The starting design was a nanobody against an MI domain-containing protein from Pleistophoridae. All structures and binding effects described here were computed, and none was measured.

Target sequence: MESAKEKLSFAFDNSQLIKIIKTFTDEEDVQELGNSIVSKIMDGNEVECVQNYLFEKLGELDIEVEYEDCSSLVSIMKEIYREDEAGGCVFYESIKSSIRN

Starting nanobody: QVQLQESGGGLVQPGGSLRLSCSASGSTSSFTLYGWYRQALGKQRELVANIFEDGSAAYIDSVKGRFTISRDNAKNMVYLQMNSLKPEDTAVYFCNALGLYRGRKRRIKAYWGQGTQVTVSS

Residues are numbered sequentially along each chain, without an antibody scheme. The nanobody sat across a target helix bearing Gln16, Ile20 and Phe24. Its Thr32 and Leu33 in CDR1, Phe52 in CDR2, and Leu98 and Leu100 in CDR3 lay against that helix, while its Asn50 and Asn96 hydrogen-bonded to the target's Gln16. Further along CDR3, Arg106 and Ile108 paired backbone to backbone with the target loop carrying Asp62 and Glu64, and Arg107 and Lys109 formed salt bridges to that loop's Glu66. Each mutant of the nanobody was built on and compared with the best design so far, called the reference.

The first mutant had tryptophan in place of Phe52 and alanine in place of Ser56, both in CDR2. Phe52 had rested on the target's Lys19 and Thr23, while Ser56 had no regular partner. Predicted binding was far weaker. The complex could not be modelled reliably, and neither change could be singled out.

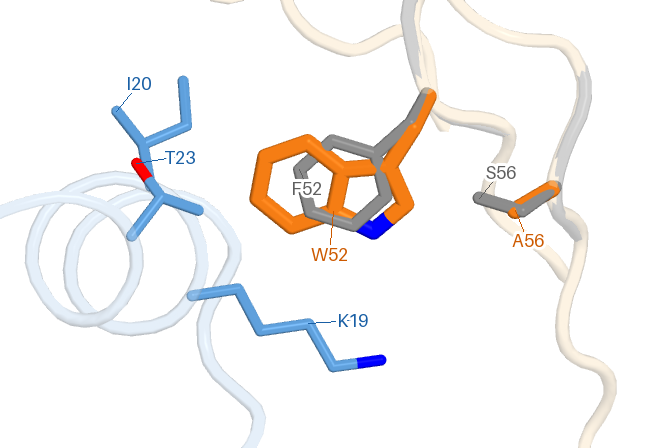
Tryptophan in place of Phe52 and alanine in place of Ser56, overlaid on the reference pose near the target's Lys19, Ile20 and Thr23, with old side chains gray, new ones orange and target residues blue. Dashes in these pictures mark polar contacts in a single prediction; only those that persist from model to model count as bonds in the text.

Lysine in place of Ala110 altered a CDR3 residue that had only grazed the target's Asp69. Predicted affinity was much lower, and the nanobody's placement became uncertain. A nearby acid might seem to invite lysine, but its long, charged side chain may have been hard to accommodate here.

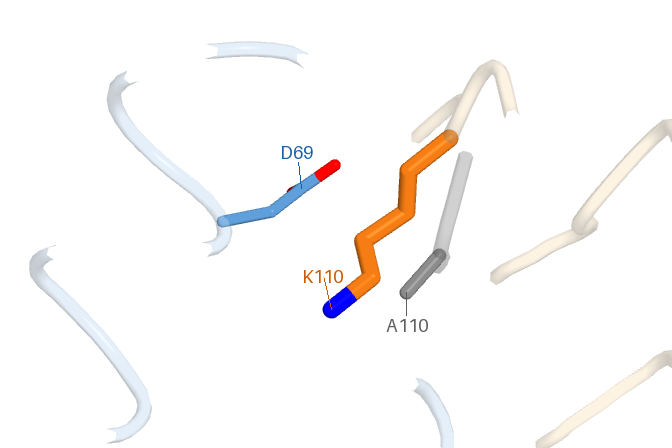
Lysine in place of Ala110, beside the target's Asp69.

Tryptophan in place of Phe52 was then combined with phenylalanine in place of Ala110, enlarging the residues by the target's Lys19 and Thr23 and by its Asp69. This mutant had lower predicted affinity. No dependable binding arrangement emerged to show how either ring fitted.

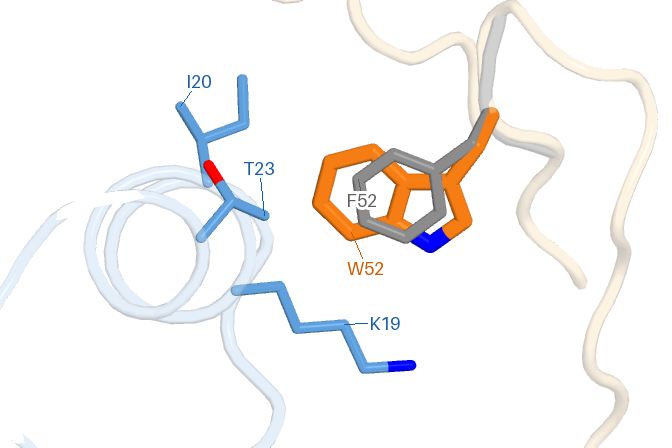
Tryptophan in place of Phe52, overlaid on the reference pose with the target's Lys19, Ile20 and Thr23.

Another mutant carried valine in place of Leu100, which had covered the target's Ile20 and Phe24, and phenylalanine in place of Ala110, near the target's Asp69. Binding was predicted to be far weaker. Valine may have been too short for that hydrophobic patch, though the model was too uncertain to tell.

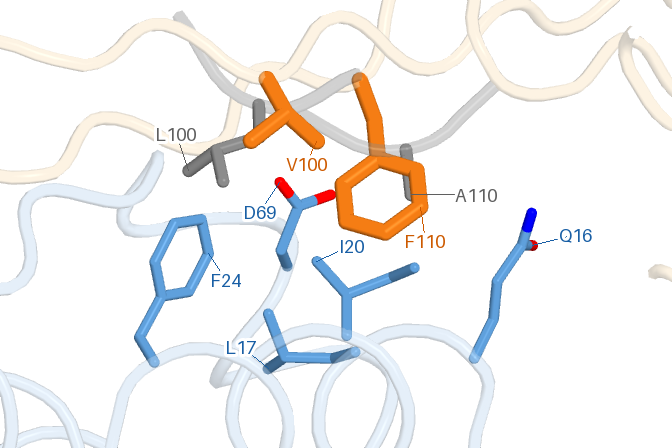
Phenylalanine in place of Ala110 and valine in place of Leu100, with the target's Gln16, Leu17, Ile20, Phe24 and Asp69.

Methionine in place of Arg107 removed the charge from a CDR3 residue that had lain along the target's Glu64 and formed a salt bridge with Glu66. The result was much lower predicted affinity, with no trustworthy placement. Methionine is long but neutral, so the loss suggested that positive charge mattered beside this acidic loop.

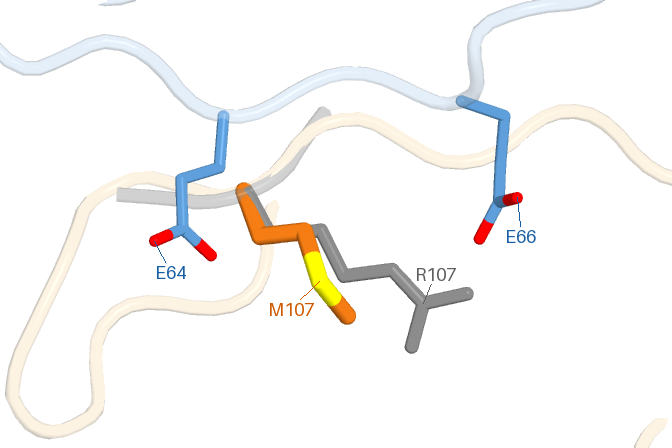
Methionine in place of Arg107, near the target's Glu64 and Glu66.

Alanine in place of Leu100, over the target's Ile20 and Phe24, came with leucine in place of Ile108, which had nestled among the target's Leu17, Ile20, Ile21 and Val65. Predicted binding was far weaker, and the modelled complex was unreliable. Shrinking one hydrophobic side chain and moving the branch point of another could each have spoiled the fit.

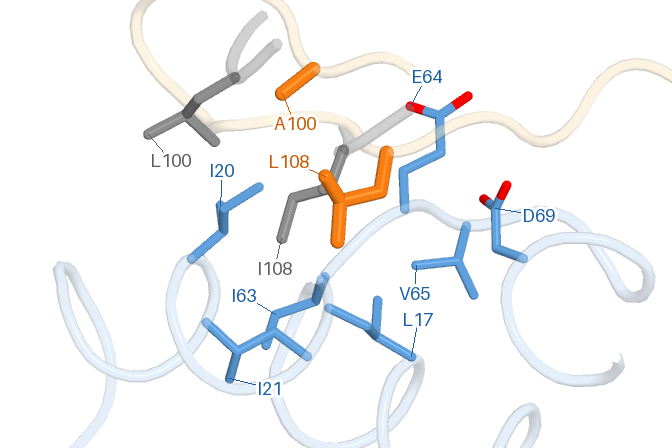
Leucine in place of Ile108 and alanine in place of Leu100, with target residues including Leu17, Ile20, Ile21 and Val65.

The next mutant paired tryptophan in place of Phe52, on the target's Lys19 and Thr23, with glycine in place of Ala58, a CDR2 residue that had brushed Lys19. Predicted affinity was higher, and this became the reference. The nanobody repositioned, with Trp52 keeping the old contacts and adding the target's Ile20, while Gly58 stood clear. Since tryptophan had fared poorly in other pairings, glycine may have given the larger ring room, but neither change was tested alone.

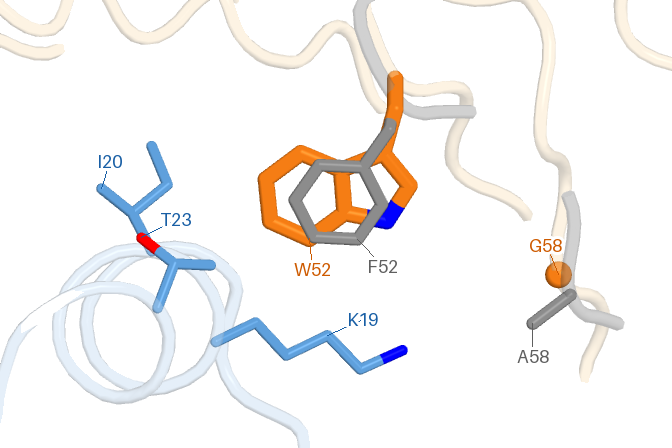
Tryptophan in place of Phe52 and glycine in place of Ala58, with the target's Lys19, Ile20 and Thr23.

On this reference, glutamine in place of Thr32, which touched the target's Ile20, was combined with phenylalanine in place of Ala110, now making a backbone hydrogen bond to the target's Asp69. Predicted binding was much weaker. Gln32 still met Ile20, and Phe110 lay against the target's Leu17 and Asp69. However, the nanobody moved, and its Leu33 lost Ile20 while its Asn96 and Leu98 lost the target's Gln16. Those losses probably outweighed the added packing.

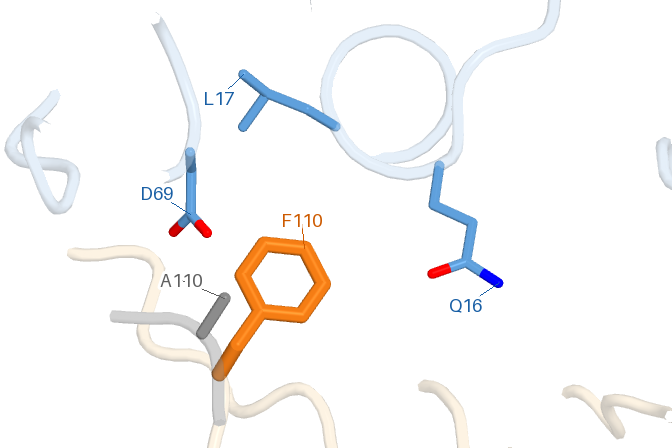
Phenylalanine in place of Ala110, with the target's Gln16, Leu17 and Asp69.

Serine in place of Lys109 shortened a CDR3 residue that, in the reference, leaned on the target's Glu66 without its original salt bridge. Predicted binding was stronger, so the serine was carried forward. It only skimmed the target's Asp69, and the nanobody's hydrogen bond to the target's Gln16 passed from Asn96 to the backbone of Tyr34. The lysine's charge appeared dispensable, though the contacts did not clearly explain the gain.

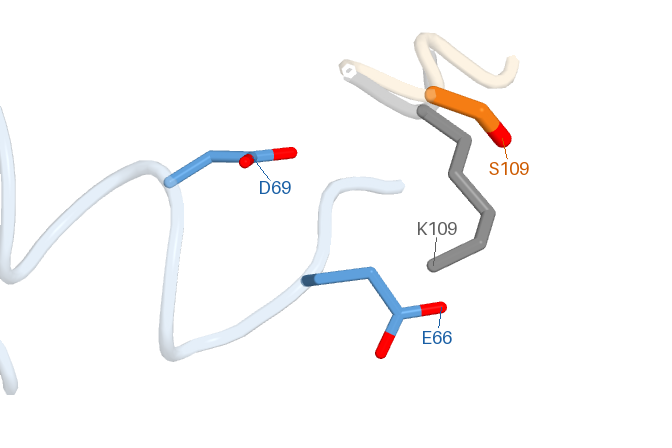
Serine in place of Lys109, near the target's Glu66 and Asp69.

A CDR2 mutant had arginine in place of Glu53, which lacked a regular partner, and alanine in place of Ser56. By now Ser56 touched the target's Ile99 and hydrogen-bonded to the backbone of the target's Arg100. Predicted affinity was far lower. The nanobody sat differently, and neither new residue engaged the target. Losing the serine hydroxyl was a plausible cause, although the charge reversal could also have contributed.

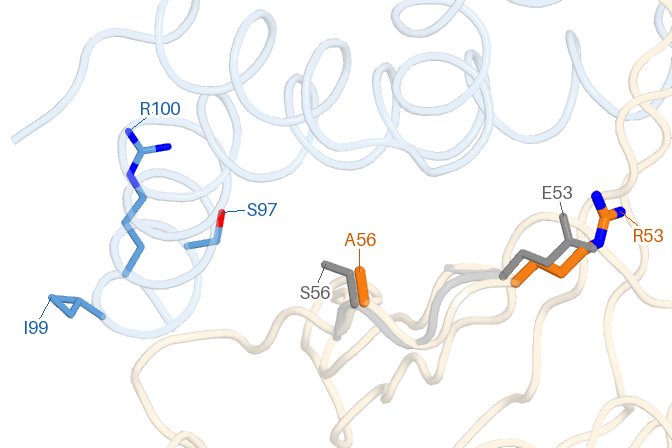
Alanine in place of Ser56 and arginine in place of Glu53, with the target's Ser97, Ile99 and Arg100.

Glutamine in place of Thr32, on the target's Ile20, was next paired with valine in place of Leu100, on Ile20 and Phe24. This pair gave weaker predicted binding. Val100 kept both partners, but Gln32 hardly reached Ile20, and the displaced nanobody lost the hydrogen bond from its Tyr34 to the target's Gln16. A longer polar residue may have suited the hydrophobic surface poorly, but the valine could not be cleared.

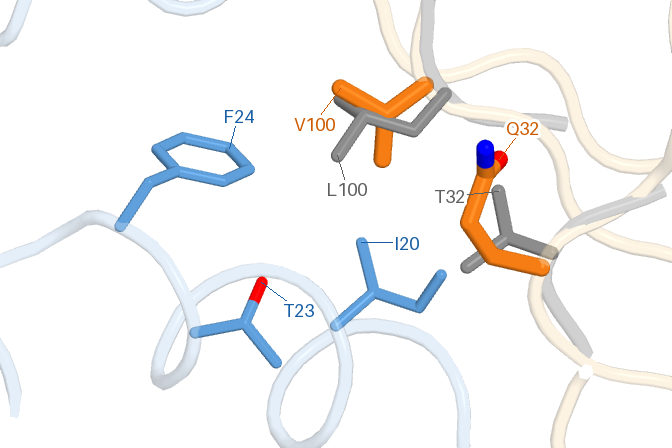
Valine in place of Leu100 and glutamine in place of Thr32, with the target's Ile20, Thr23 and Phe24.

Valine in place of Leu98, which had touched the target's Gln16 and Ile20, accompanied phenylalanine in place of Ala110, in light contact with the target's Asp69. Predicted affinity was higher, and both changes entered the reference. Val98 kept only Ile20, while Phe110 spread over the target's Gln16, Leu17 and Asp69. As the nanobody resettled, its Tyr34 and Tyr37 left Gln16, its Leu47 and Asn50 reached the target's Ile99, and its Gln44 met the target's Phe91. Phe110 had previously appeared only in mutants with weaker predicted binding, so the smaller valine may have made space for it.

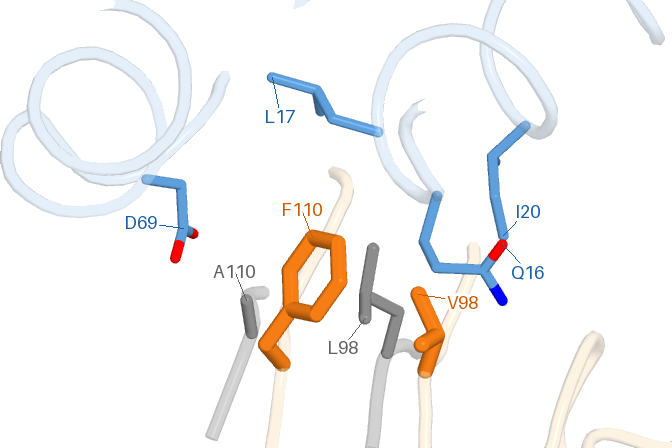
Phenylalanine in place of Ala110 and valine in place of Leu98, with the target's Gln16, Leu17, Ile20 and Asp69.

Phenylalanine in place of Ala57 enlarged a CDR2 residue that just reached the target's Asn101. Binding was predicted to be much weaker. The ring made no fuller contact. Although the nanobody's Tyr37 regained the target's Gln16, its Leu33 lost Ile20 and its Leu47 lost Gln16 and Ile99, suggesting that bulk here disturbed packing elsewhere.

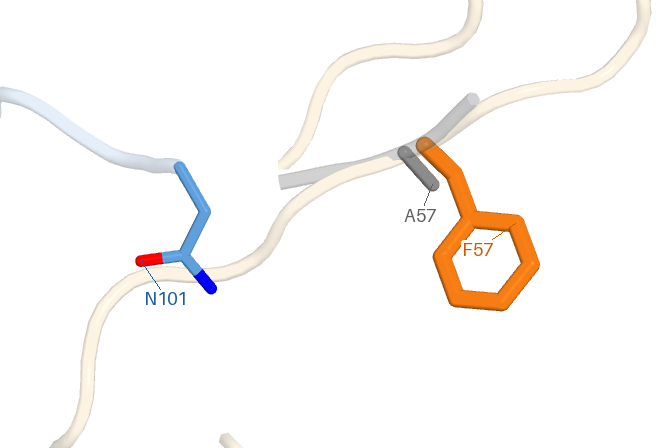
Phenylalanine in place of Ala57, beside the target's Asn101.

Isoleucine in place of Leu100 reshaped a side chain that now rested on the target's Phe24. Predicted affinity was far lower. Ile100 touched the target's Ile20 instead. Because the two residues are equal in size and similarly hydrophobic, shape was the likely issue, with leucine's branch, farther from the backbone, better placed for Phe24.

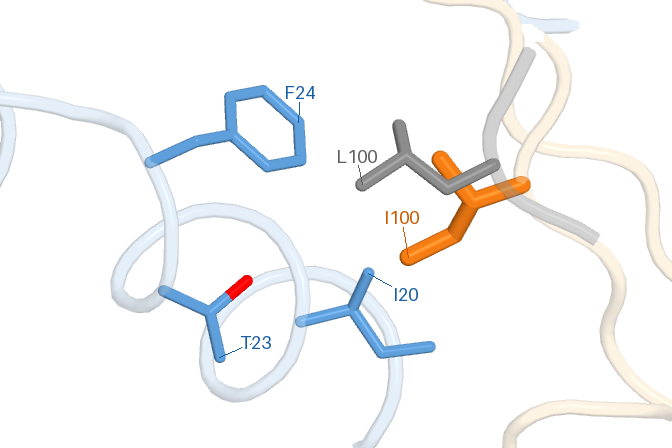
Isoleucine in place of Leu100, with the target's Ile20, Thr23 and Phe24.

Asparagine in place of Ala57, near the target's Asn101, came with glutamate in place of Arg107, which lay against the target's Glu64. The mutant showed much weaker predicted binding. Asn57 found no lasting partner, Glu107 brought negative charge close to Glu64, and the nanobody's Leu47 and Asn50 lost the target's Ile99. Repulsion would fit the methionine result at 107, though position 57 had also been sensitive.

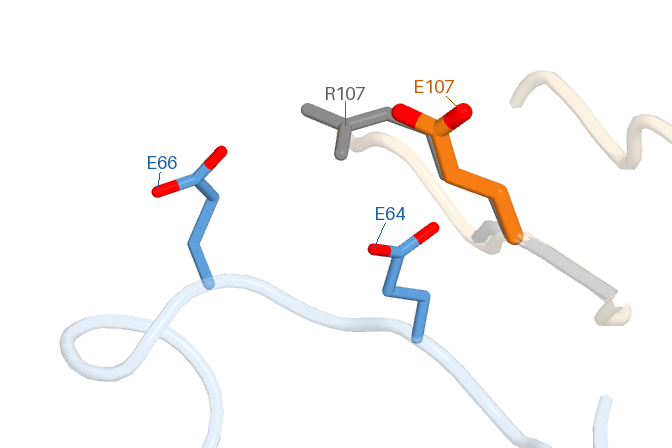
Glutamate in place of Arg107, near the target's Glu64 and Glu66.

Aspartate in place of Leu33 and asparagine in place of Ile108 made two hydrophobic residues polar. Leu33 had covered the target's Gln16 and Ile20, and Ile108 its Leu17, Ile20, Ile21 and Phe24. Predicted affinity was far lower, and no credible complex was obtained. Burying polar groups against such a surface would probably cost hydration with little in return.

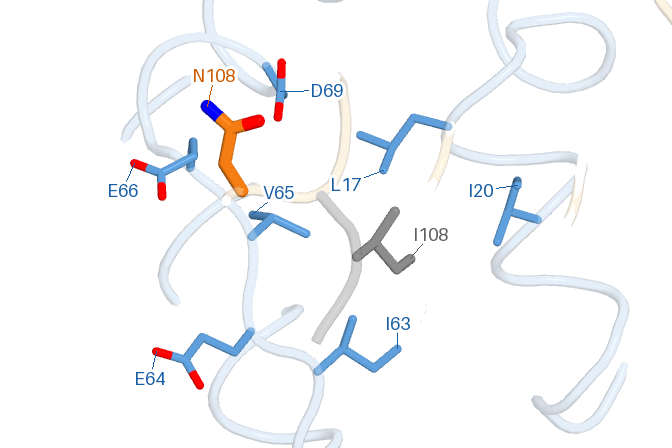
Asparagine in place of Ile108, overlaid on the reference pose with target residues including Leu17, Ile20, Glu64 and Val65.

Arginine in place of Lys105 kept a positive charge at a CDR3 position touching the target's Asp62. Predicted binding was about the same, and the reference was retained. Arg105 held that contact, suggesting that either long, basic side chain could serve.

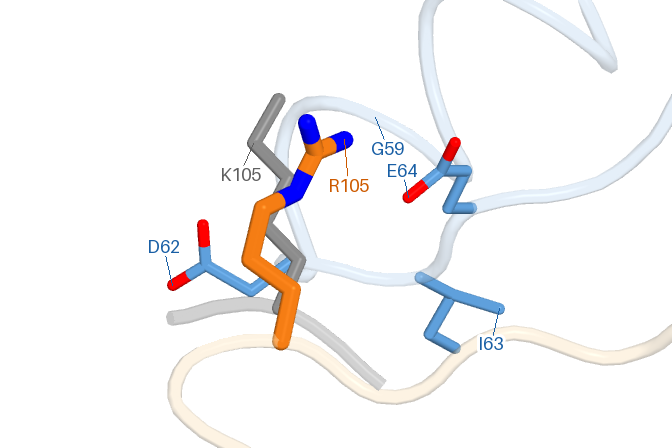
Arginine in place of Lys105, with the target's Gly59, Asp62, Ile63 and Glu64.

Threonine in place of Leu33, on the target's Gln16 and Ile20, was joined by tyrosine in place of Asn50, on the target's Ile99. Much lower affinity was predicted. Thr33 scarcely reached its old partners, Tyr50 made only glancing contacts, and the nanobody's Leu47 lost Gln16 and Ile99. Threonine was perhaps too short, or tyrosine too bulky.

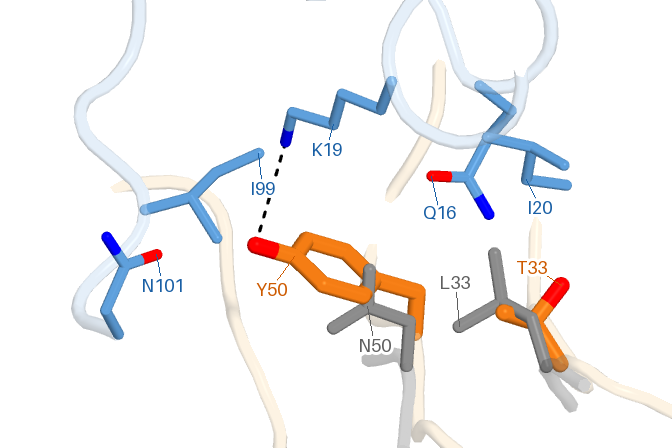
Tyrosine in place of Asn50 and threonine in place of Leu33, with the target's Gln16, Lys19, Ile20, Ile99 and Asn101.

Serine in place of Trp52 came with tyrosine in place of Arg106. Trp52 had spanned the target's Lys19, Ile20, Thr23 and Asn101, while Arg106 touched the target's Phe24 and paired with the backbone of Asp62 and Glu64. Predicted binding was weaker. The nanobody moved and Ser52 lost touch with the target, whereas Tyr106 preserved the arginine's contacts, making the missing tryptophan the likelier cause.

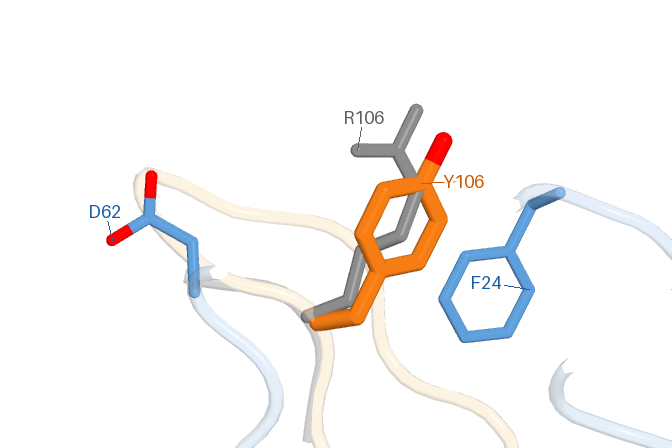
Tyrosine in place of Arg106, with the target's Phe24 and Asp62.

The best design overall carried tryptophan in place of Phe52, glycine in place of Ala58, valine in place of Leu98, serine in place of Lys109 and phenylalanine in place of Ala110. Its predicted affinity was far higher than the starting design's, and its interface was modelled with confidence.

Final nanobody: QVQLQESGGGLVQPGGSLRLSCSASGSTSSFTLYGWYRQALGKQRELVANIWEDGSAGYIDSVKGRFTISRDNAKNMVYLQMNSLKPEDTAVYFCNAVGLYRGRKRRISFYWGQGTQVTVSS

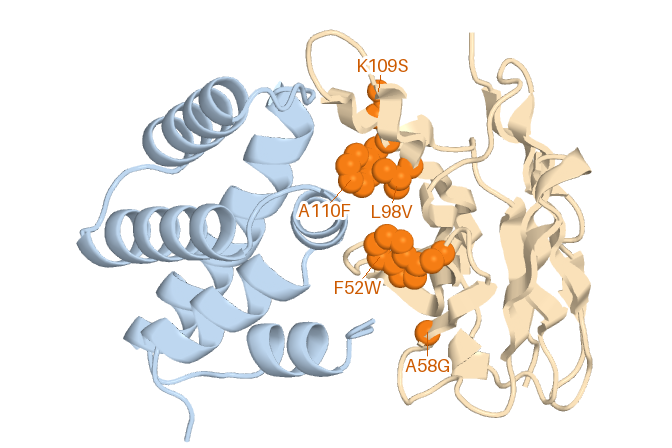
The final complex, with the target pale blue, the nanobody pale orange and the side chains that differ from the start as orange spheres.

The predictions favored hydrophobic cover of the target helix from Gln16 to Phe24, supplied by the nanobody's Leu33, Trp52, Val98, Leu100, Ile108 and Phe110. The large rings succeeded only alongside a reduction elsewhere, Trp52 with Gly58 and Phe110 with Val98. Along the target's acidic loop, they favored backbone pairing through binder positions 106 and 108, arginine at 107, lysine or arginine at 105, and serine over lysine at 109. The nanobody's Leu47 and Asn50 added support at the target's Ile99. They argued against isoleucine at binder position 100, lysine at 110, bulk at 57 and loss of positive charge at 107. Less certainly, since these changes came in pairs, they also disfavored polar residues at 33 and 108, glutamine at 32, alanine at 56, and small side chains at 52 and 100.